Mutational analysis of a minibinder against a polyketide cyclase

The target is a polyketide cyclase from Pseudomonadota, possibly a single domain of the protein.

Target sequence: MFLRRSSAALVLGISATAFAQSPAPTAAQRALIDLHYSAYGVAGDAAKIFPQTTTPDFQSCGANGSDCQGREPLAGQLGGIKKGLPDMKWEVLEVIAAGDRIIVRGQGSGTPAGPFFGVPHTGRSFKVMSIDIHTLRDGKIAYTHHLEDWAGAIRQLTGQPGH

Starting sequence of the 75-residue binder: MELTPEEIRRLVIRIFEEAIEEVEESGDGDPNEVYEEGQEFVESSDLPEDEKDELREVMVRGWMRVFGAKAAREQ

This is the structural model for those sequences.
């Protein structure tokens, strides 16, 4: 009886080792990511949060490494966007760690309070998927490459079927 | 003397950024209108799709920056 439990524990240990082959974030990395993305919801204060989660030389750039913004311009932009999206949320759906890189798949959502990307206000909501690749330095985010499906979000706001 | 797709992209970016920055600086005008005009050019052009994608990204970022700044002032 005891040998069978020992054998079951070894099998579970092997299964846990096989599952550990998936790159999961550390608890510290996950806490960093959760705090960072809390700045993107309407209750978040990016000007207070980003100094805790990013390096002083932080840059957030588009997918091709273009259109980079530092910590303060990004925080200001988010503050303004939230006034146009008073129910804005940004949910962390998946976190993948690979050394000093963290990949986050997220989903932004909101209901525009007025014209948004030239689309008239209709009361429609959107969901936008994001992929962010963060490079960490000294336990903080030093660099982000970001990509969002804004074309899909705009189609949702115009009333075209989302598939 | 024809412009290459890359030269057209750079020119369009300059025109768009000047227009969107004017909305930001003056406080007058509508960043939605500048965005719509930019998108109309992109969709009606015969530029390669990768050049169009780069224009779309620039226009999204420019709109977000100016929309955010304008909304903040109008508290």
């Amino acid at each position: 009886m005891f040998l069978r439990r020992s054998s079951a524990a070894l099998v579970l240990g092997i299964s846990a080792t096989a599952f550990a082959q998936s790159p999961a974030p550390t608890a510290a990395q996950r806490a960093l990511i959760d705090l960072h993305y809390s700045a993107y919801g309407v209750a978040g204060d990016a000007a207070k949060i980003f100094p805790q989660t990013t390096t002083p030389d932080f840059q957030s750039c588009g997918a091709n490494g273009s259109d980079c913004q530092g910590r303060e311009p990004l925080a200001g932009q988010l503050g303004g966007i939230k006034k146009g999206l008073p129910d804005m949320k940004w949910e962390v759906l998946e976190v993948i760690a690979a050394g000093d890189r963290i990949i986050v798949r997220g989903q932004g959502s909101g209901t525009p309070a007025g014209p948004f990307f030239g689309v008239p206000h209709t009361g429609r909501s959107f969901k936008v998927m994001s992929i962010d690749i963060h490079t960490l330095r000294d336990g903080k985010i030093a660099y982000t490459h970001h990509l969002e499906d804004w074309a899909g979000a705009i189609r949702q706001l115009t009333g075209q079927p989302g598939h | 003397m024809e412009l290459t797709p890359e030269e057209i992209r750079r020119l369009v970016i300059r025109i768009f950024e000047e227009a969107i920055e004017e909305v930001e600086e003056s406080g007058d005008g509508d960043p939605n209108e500048v965005y719509e005009e930019g998108q109309e050019f992109v969709e009606s052009s015969d530029l390669p799709e990768d050049e169009k994608d780069e224009l779309r990204e620039v226009m999204v970022r420019g709109w977000m920056r100016v929309f955010g700044a304008k909304a903040a002032r109008e508290q």

The site on the target spans loops at Gly62–Gln69 and Pro115–Gly118, helical residues including Ile81 and Trp150, and strand residues including His146. The binder approaches it with helices 2 and 3. All structures and outcomes here are model predictions, not experimental results. Each variant is made from the best design so far, called the reference, and compared with it. Mutated residues always belong to the binder.

(1) Threonine in place of Phe67 is predicted to weaken binding. In the starting design this helix 3 ring lies against target Ile81, Gly84 and Phe116, whereas the variant cannot be placed with confidence. A short, polar side chain probably cannot cover this nonpolar patch. Phe67 stays.

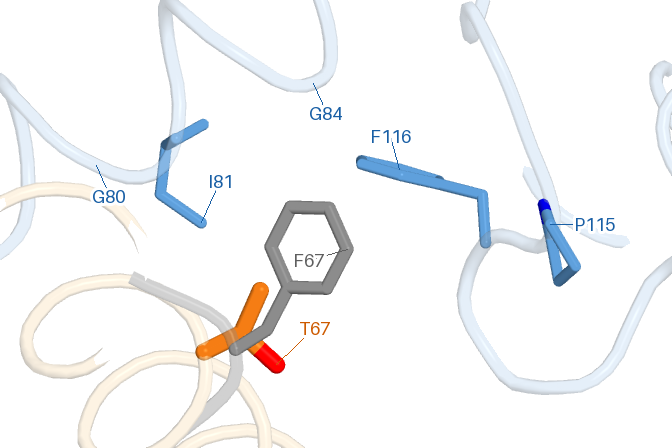
Threonine in place of binder Phe67, overlaid on the reference pose near target Ile81, Gly84 and Phe116, with the old side chain gray, the new one orange and target residues blue. Only one of the repeated predictions is pictured each time, with dashes for its possible hydrogen bonds; the text follows the consensus of the predictions, so the two can differ.

(2) Methionine in place of Glu57, with alanine in place of Val60, is predicted to be neutral. Met57 trades a hydrogen bond to the backbone of target Ala63 for packing against target Leu147, and Ala60 keeps the valine's contacts with target Phe117 and Trp150. Binder Asn32 loses its contact with target Pro115 and its bond to the Phe117 backbone. Gains and losses may offset each other, and the reference is unchanged.

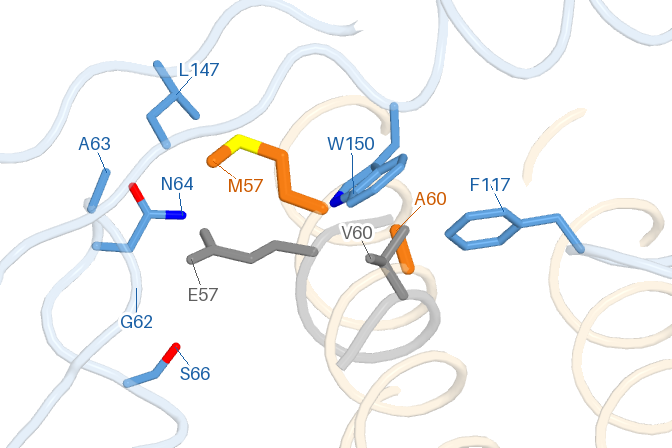
Met57 and Ala60 of the binder near target Ala63, Phe117, Leu147 and Trp150.

(3) With phenylalanine in place of Val60 and glutamine in place of Trp63, predicted affinity is lower. Both original helix 3 residues touch target Phe117, with Val60 also meeting Trp150 and Trp63 meeting Phe116. No reliable pose emerges. Replacing an indole with a polar amide may strip cover from the target's rings, although the bulkier residue 60 could also contribute.

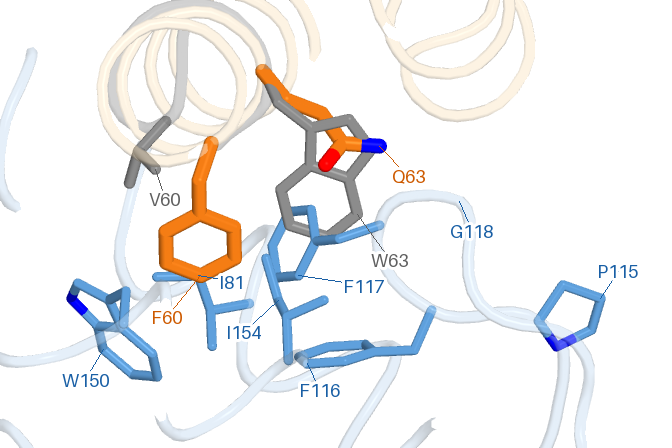
Phe60 and Gln63 of the binder near target Phe116, Phe117 and Trp150.

(4) Methionine in place of Glu54, leucine in place of Arg61 and glutamate in place of Met64 are together predicted to be deleterious. Glu54 only grazes target Asn64, but Arg61 contacts target Asp67, hydrogen-bonds to His146 and forms a salt bridge with Glu148. Met64 lies among target Ile81, Phe117 and Trp150. The variant's position is uncertain. Losing the arginine's polar partners and putting a charge in a hydrophobic patch are both plausible costs.

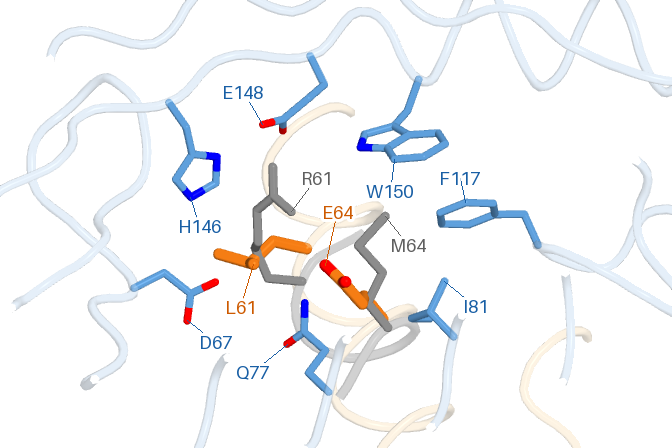
Binder Leu61 and Glu64, overlaid on the reference pose near target Ile81, Phe117, His146, Glu148 and Trp150.

(5) Asparagine in place of Gly68 is expected to reduce affinity. The glycine, in helix 3, makes only slight contact with target Gln77, Gly80 and Ile81, and the variant has no well-defined binding mode. The two helices may pass too closely here to admit an asparagine side chain. Gly68 is retained.

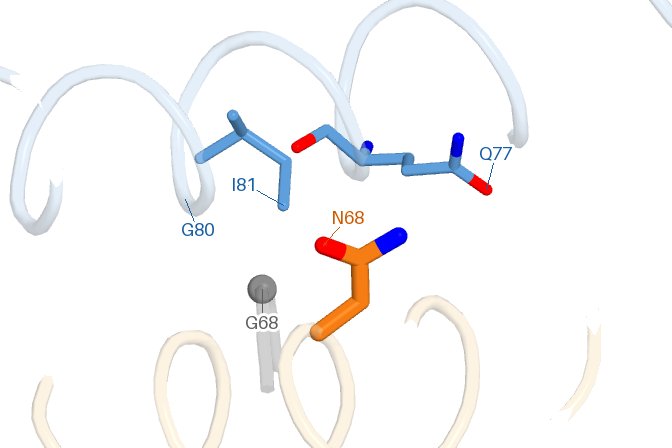
Binder Asn68, overlaid on the reference pose beside target Gln77, Gly80 and Ile81.

(6) Arginine in place of both Ile13 and Glu36 is predicted to enhance affinity. Residue 13, in helix 1, has no persistent target contact before or after, and residue 36, in helix 2, goes from packing against target Gly118 to merely brushing it. The contacts do not explain the gain, though a more positive binder might suit the site's acidic residues. This variant becomes the reference.

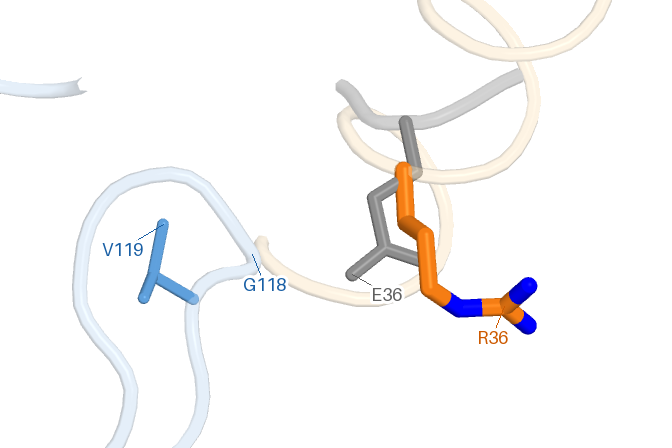
Arginine in place of binder Glu36, near target Gly118 and Val119.

(7) A variant with leucine in place of Phe67 and asparagine in place of Gly68 is predicted to bind much more weakly. It gives up the ring that meets target Ile81, Gly84 and Phe116, adds bulk beside the target helix, and cannot be positioned reliably. Because Asn68 was already unfavorable alone, the leucine's share is unknown.

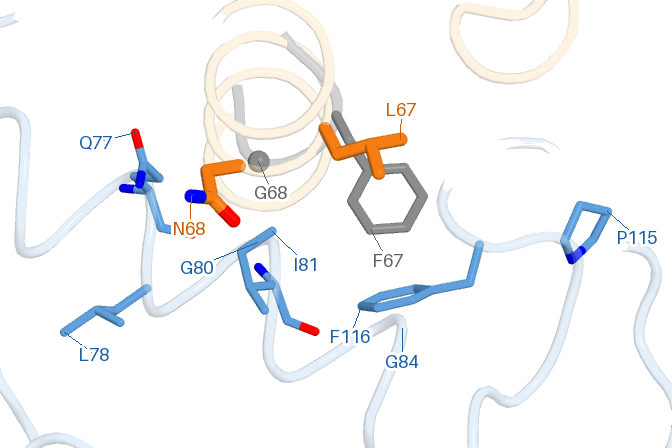
Binder Leu67 and Asn68, overlaid on the reference pose near target Gly80, Ile81, Gly84 and Phe116.

(8) Phenylalanine in place of Tyr35 is predicted to be beneficial. Both rings pack from helix 2 against target Phe117 and Ile154, and binder Asn32 now gains a hydrogen bond to the backbone of target Phe116. Removing the hydroxyl may spare the cost of burying a polar group and let the helix settle against the loop. Phe35 is carried forward.

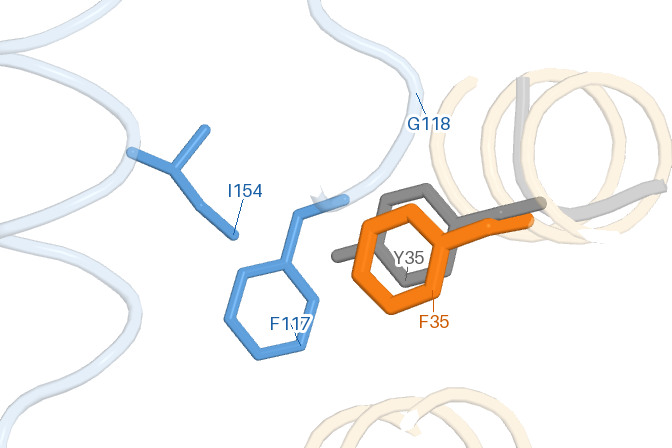
Phenylalanine in place of binder Tyr35, near target Phe117, Gly118 and Ile154.

(9) Threonine in place of the new Phe35 lowers predicted affinity. It touches target Phe117 and Gly118 but no longer reaches Ile154. Binder Asn32 loses its bond to the target Phe117 backbone, and binder Arg61 its packing on target Asp67. New contacts, including a salt bridge from binder Asp53 to target Arg155, apparently do not compensate. A large nonpolar ring seems the better fit, and Phe35 remains.

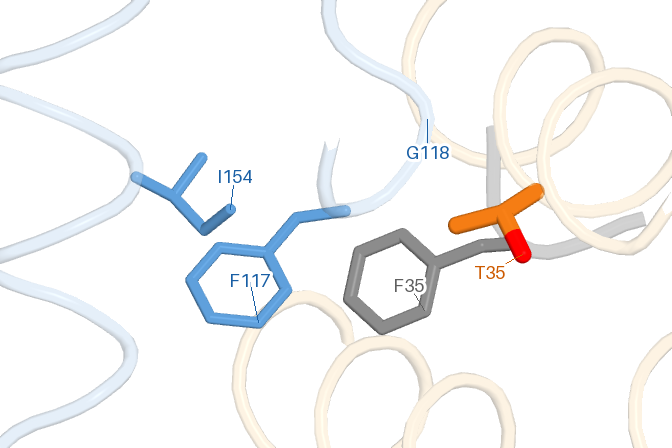
Threonine in place of binder Phe35, near target Phe117, Gly118 and Ile154.

(10) Alanine in place of Gln39, with methionine in place of Ala71, is predicted to strengthen binding. Residue 39 has no lasting target contact in either form. Met71, late in helix 3, keeps the packing against target Gly80 and Lys83, and the backbones of binder Met71 and Glu74 now hydrogen-bond to that lysine. The helix end may be better anchored, though neither mutation is tested alone. Both enter the reference.

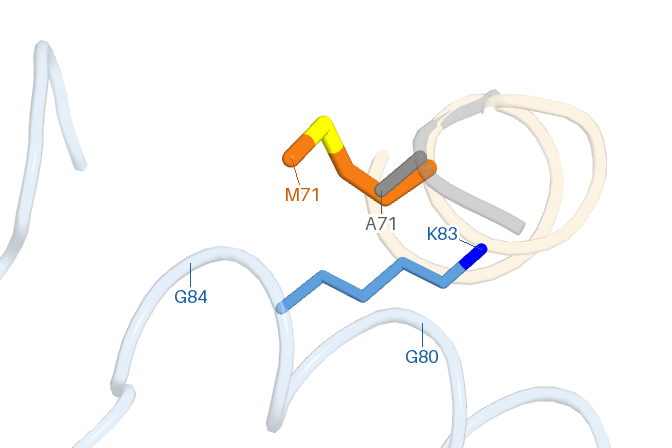
Methionine in place of binder Ala71, near target Gly80, Lys83 and Gly84.

(11) Serine in place of Asp50 leaves predicted affinity about the same. Neither side chain engages the target from this part of helix 3, which probably explains the tolerance. Binder Met64 regains contact with target Ile81 without evident benefit, and the mutation is not kept.

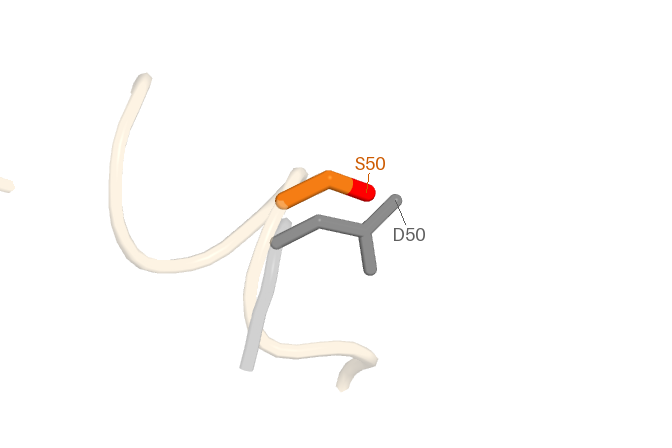
Serine in place of binder Asp50, with no target residue close enough to be drawn.

(12) Asparagine in place of Trp63 and phenylalanine in place of Met64 are expected to reduce affinity sharply. In the reference, this pair covers target Phe116, Phe117 and Trp150; the variant yields no trustworthy pose. Asparagine offers little nonpolar surface, and a rigid ring may fit poorly where flexible methionine sat, but the two effects cannot be separated.

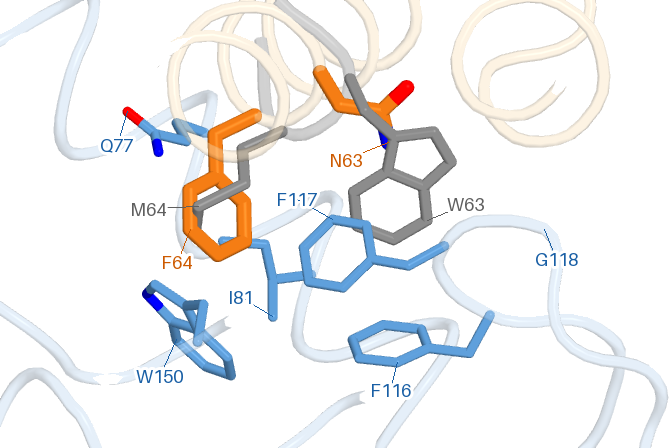
Asn63 and Phe64 of the binder near target Ile81, Phe116, Phe117 and Trp150.

(13) Methionine in place of Trp63, with tryptophan in place of Glu74, is predicted to be strongly deleterious. Trp63 rests on target Phe116 and Phe117, while Glu74, in the terminal loop, bonds to target Lys83 through its backbone. The variant's placement is unresolved. Hydrophobicity without a ring may be insufficient at position 63, although the bulky Trp74 could equally be responsible.

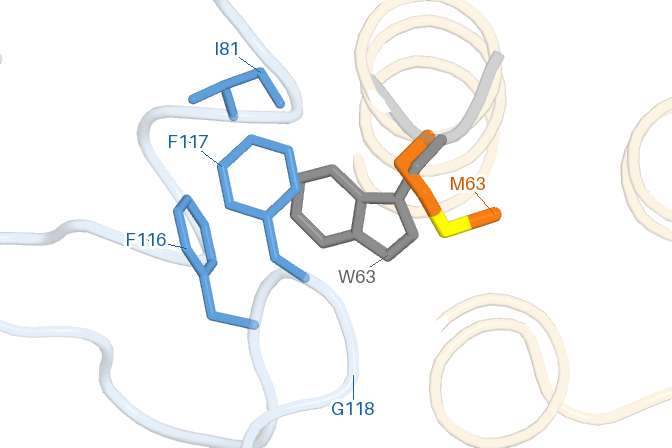
Binder Met63, overlaid on the reference pose near target Ile81, Phe116 and Phe117.

(14) With glutamate in place of Arg56, histidine in place of Val60 and phenylalanine in place of Trp63, the binder is predicted to bind more tightly. Residue 56 remains without a steady partner. His60 adds target Ala151 to the valine's contacts with Phe117 and Trp150, and Phe63 preserves the packing on target Phe116 and Phe117. The smaller ring at 63 may leave room for the larger residue 60.

Polar contacts also shift. Binder Arg13 forms a salt bridge with target Asp67, and binder Arg36 and Glu57 bond to the backbones of target Gly118 and Ala63, respectively. Binder Arg61 loses its packing on target Asp67 and its bridge to Glu148, and the bond from binder Met71 to target Lys83 lapses. No single mutation can be credited, and all three are adopted.

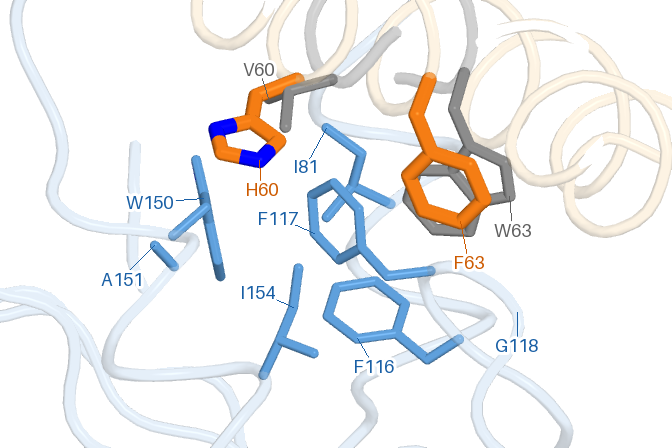
His60 and Phe63 of the binder near target Phe116, Phe117, Trp150 and Ala151.

(15) Asparagine in place of Gln75 is predicted to be neutral. The binder's last residue makes no stable target contact with either amide. The hydrogen bond from binder Arg36 to target Gly118 disappears, suggesting that it contributes little. The reference stands.

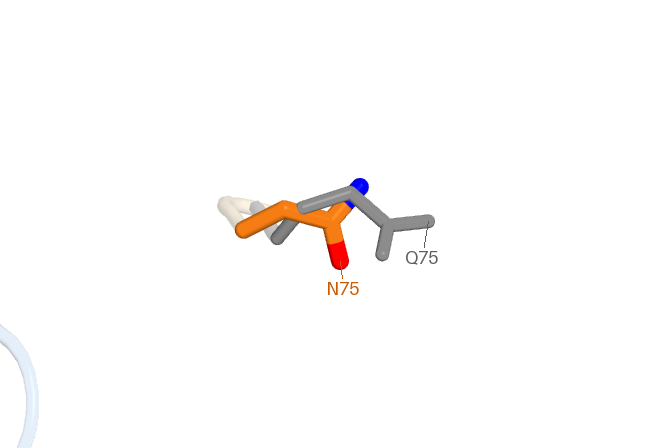
Asparagine in place of binder Gln75, with no target residue near enough to show.

(16) Predicted affinity is far lower with leucine in place of Asn32 and tryptophan in place of His60. Asn32, in helix 2, packs against target Pro115 and Gly118 and hydrogen-bonds to the backbone from Phe116 to Gly118, bonds that a leucine side chain cannot make. Tryptophan may also be too large for the space beside target Phe117, Trp150 and Ala151. Either could explain why no dependable pose is found.

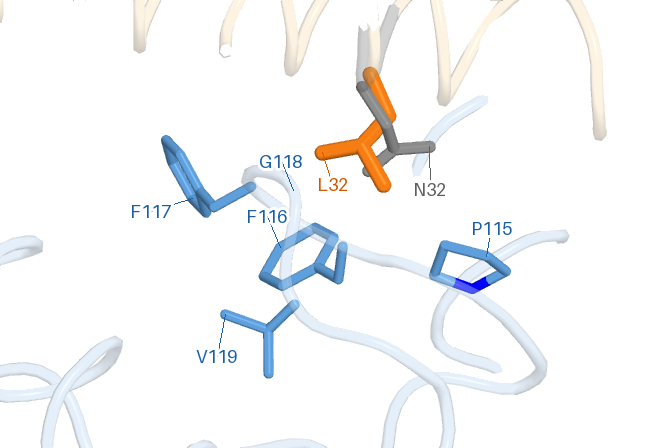
Binder Leu32, overlaid on the reference pose beside the target loop from Pro115 to Val119.

(17) Histidine in place of Phe35, lysine in place of Glu57 and alanine in place of Val58 are predicted to weaken binding greatly. In the reference, these residues respectively pack on target Phe117, bond to the Ala63 backbone and skim Asp67. The variant is not confidently placed. A more polar ring at 35 is a plausible cause, consistent with the tyrosine and threonine results, but the charge reversal or the smaller residue 58 may also matter.

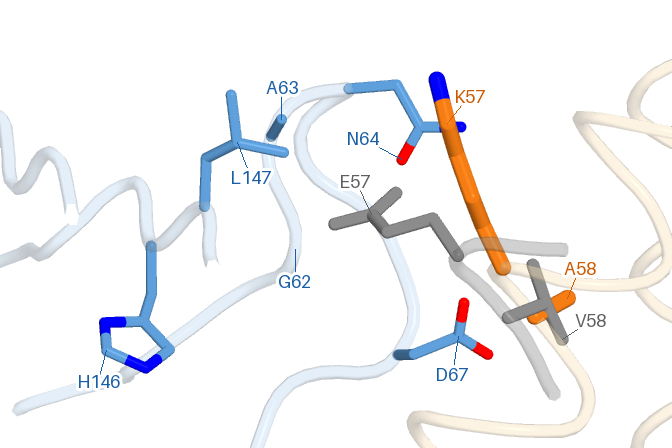
Binder Lys57 and Ala58, overlaid on the reference pose near target Ala63, Asn64 and Asp67.

(18) Glutamine in place of Glu57 is expected to have little effect on affinity. The hydrogen bond to the backbone of target Ala63 gives way to faint contact with target Leu147 and Glu148. Together with variant 2, this suggests that both the bond and the negative charge are dispensable. Glu57 nevertheless stays in the reference.

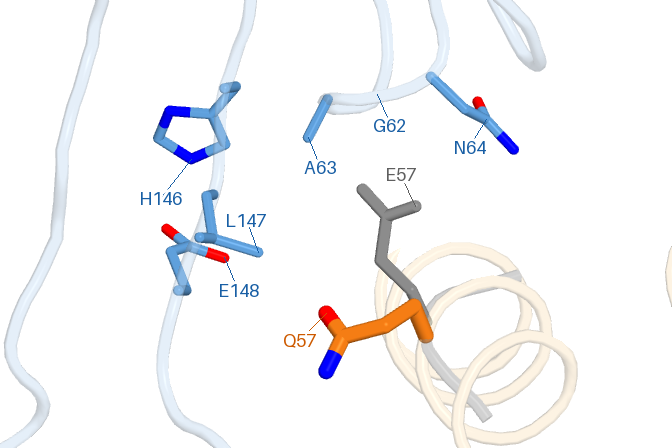
Glutamine in place of binder Glu57, near target Ala63, Leu147 and Glu148.

(19) Glutamate in place of Arg36, alanine in place of Phe63 and leucine in place of Phe67 are predicted to be severely deleterious. The arginine bonds to target Gly118, and the two rings together cover target Ile81, Gly84, Phe116 and Phe117. No convincing pose remains. The starting design accommodates Glu36, so loss of the rings is the likelier explanation, though it is not isolated.

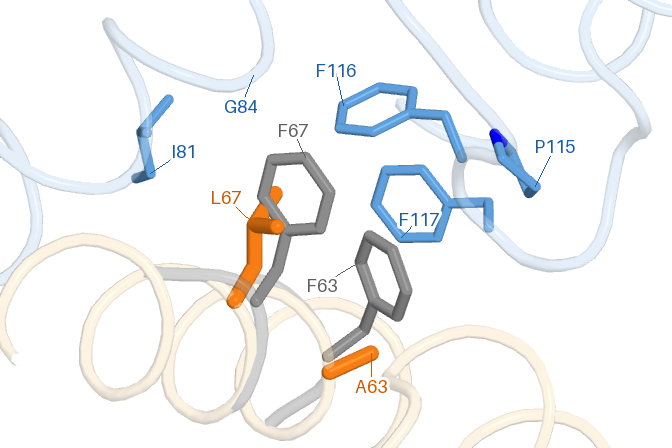
Binder Ala63 and Leu67, overlaid on the reference pose near target Ile81, Gly84, Phe116 and Phe117.

The best design overall is variant 14, which has a confidently modelled interface and is predicted to bind far more tightly than the starting design. It carries Arg13, Phe35, Arg36, Ala39, Glu56, His60, Phe63 and Met71.

Final sequence: MELTPEEIRRLVRRIFEEAIEEVEESGDGDPNEVFREGAEFVESSDLPEDEKDELEEVMHRGFMRVFGAKMAREQ

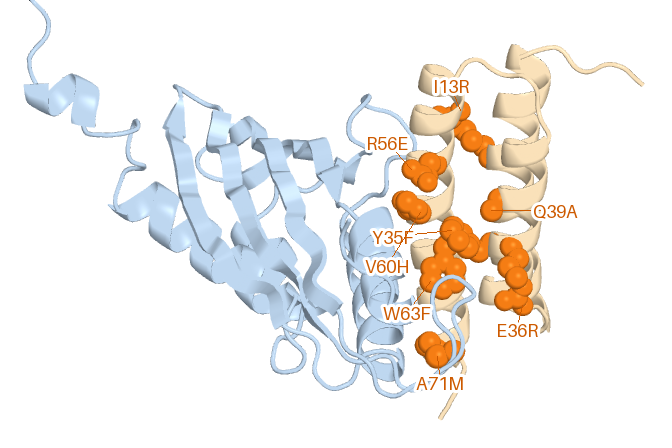
The final complex, with the target pale blue, the binder pale orange and side chains that differ from the start as orange spheres.

The predictions favor a binder that covers target Phe116, Phe117, Ile81 and Trp150 with closely fitted, mostly aromatic side chains. Single mutations support phenylalanine over tyrosine or threonine at binder position 35, phenylalanine over threonine at 67, and glycine over asparagine at 68. Combined mutations suggest an aromatic ring at 63, flexible methionine at 64, and histidine or a smaller residue at 60.

Around this core, the favored design uses binder Asn32 to bond to the backbone of the target's Phe116–Gly118 loop, Arg13 and Arg61 to engage target Asp67, and Met71 and the following backbone to meet the target helix around Lys83. Binder positions 50 and 75 tolerate the substitutions tried, and 57 accepts glutamine or methionine. The predictions argue against small or polar replacements for the rings at 35, 63 and 67 and against added bulk at 68. With less certainty, they also disfavor a charge at 64, large aromatic residues at 60 and loss of the amide at 32.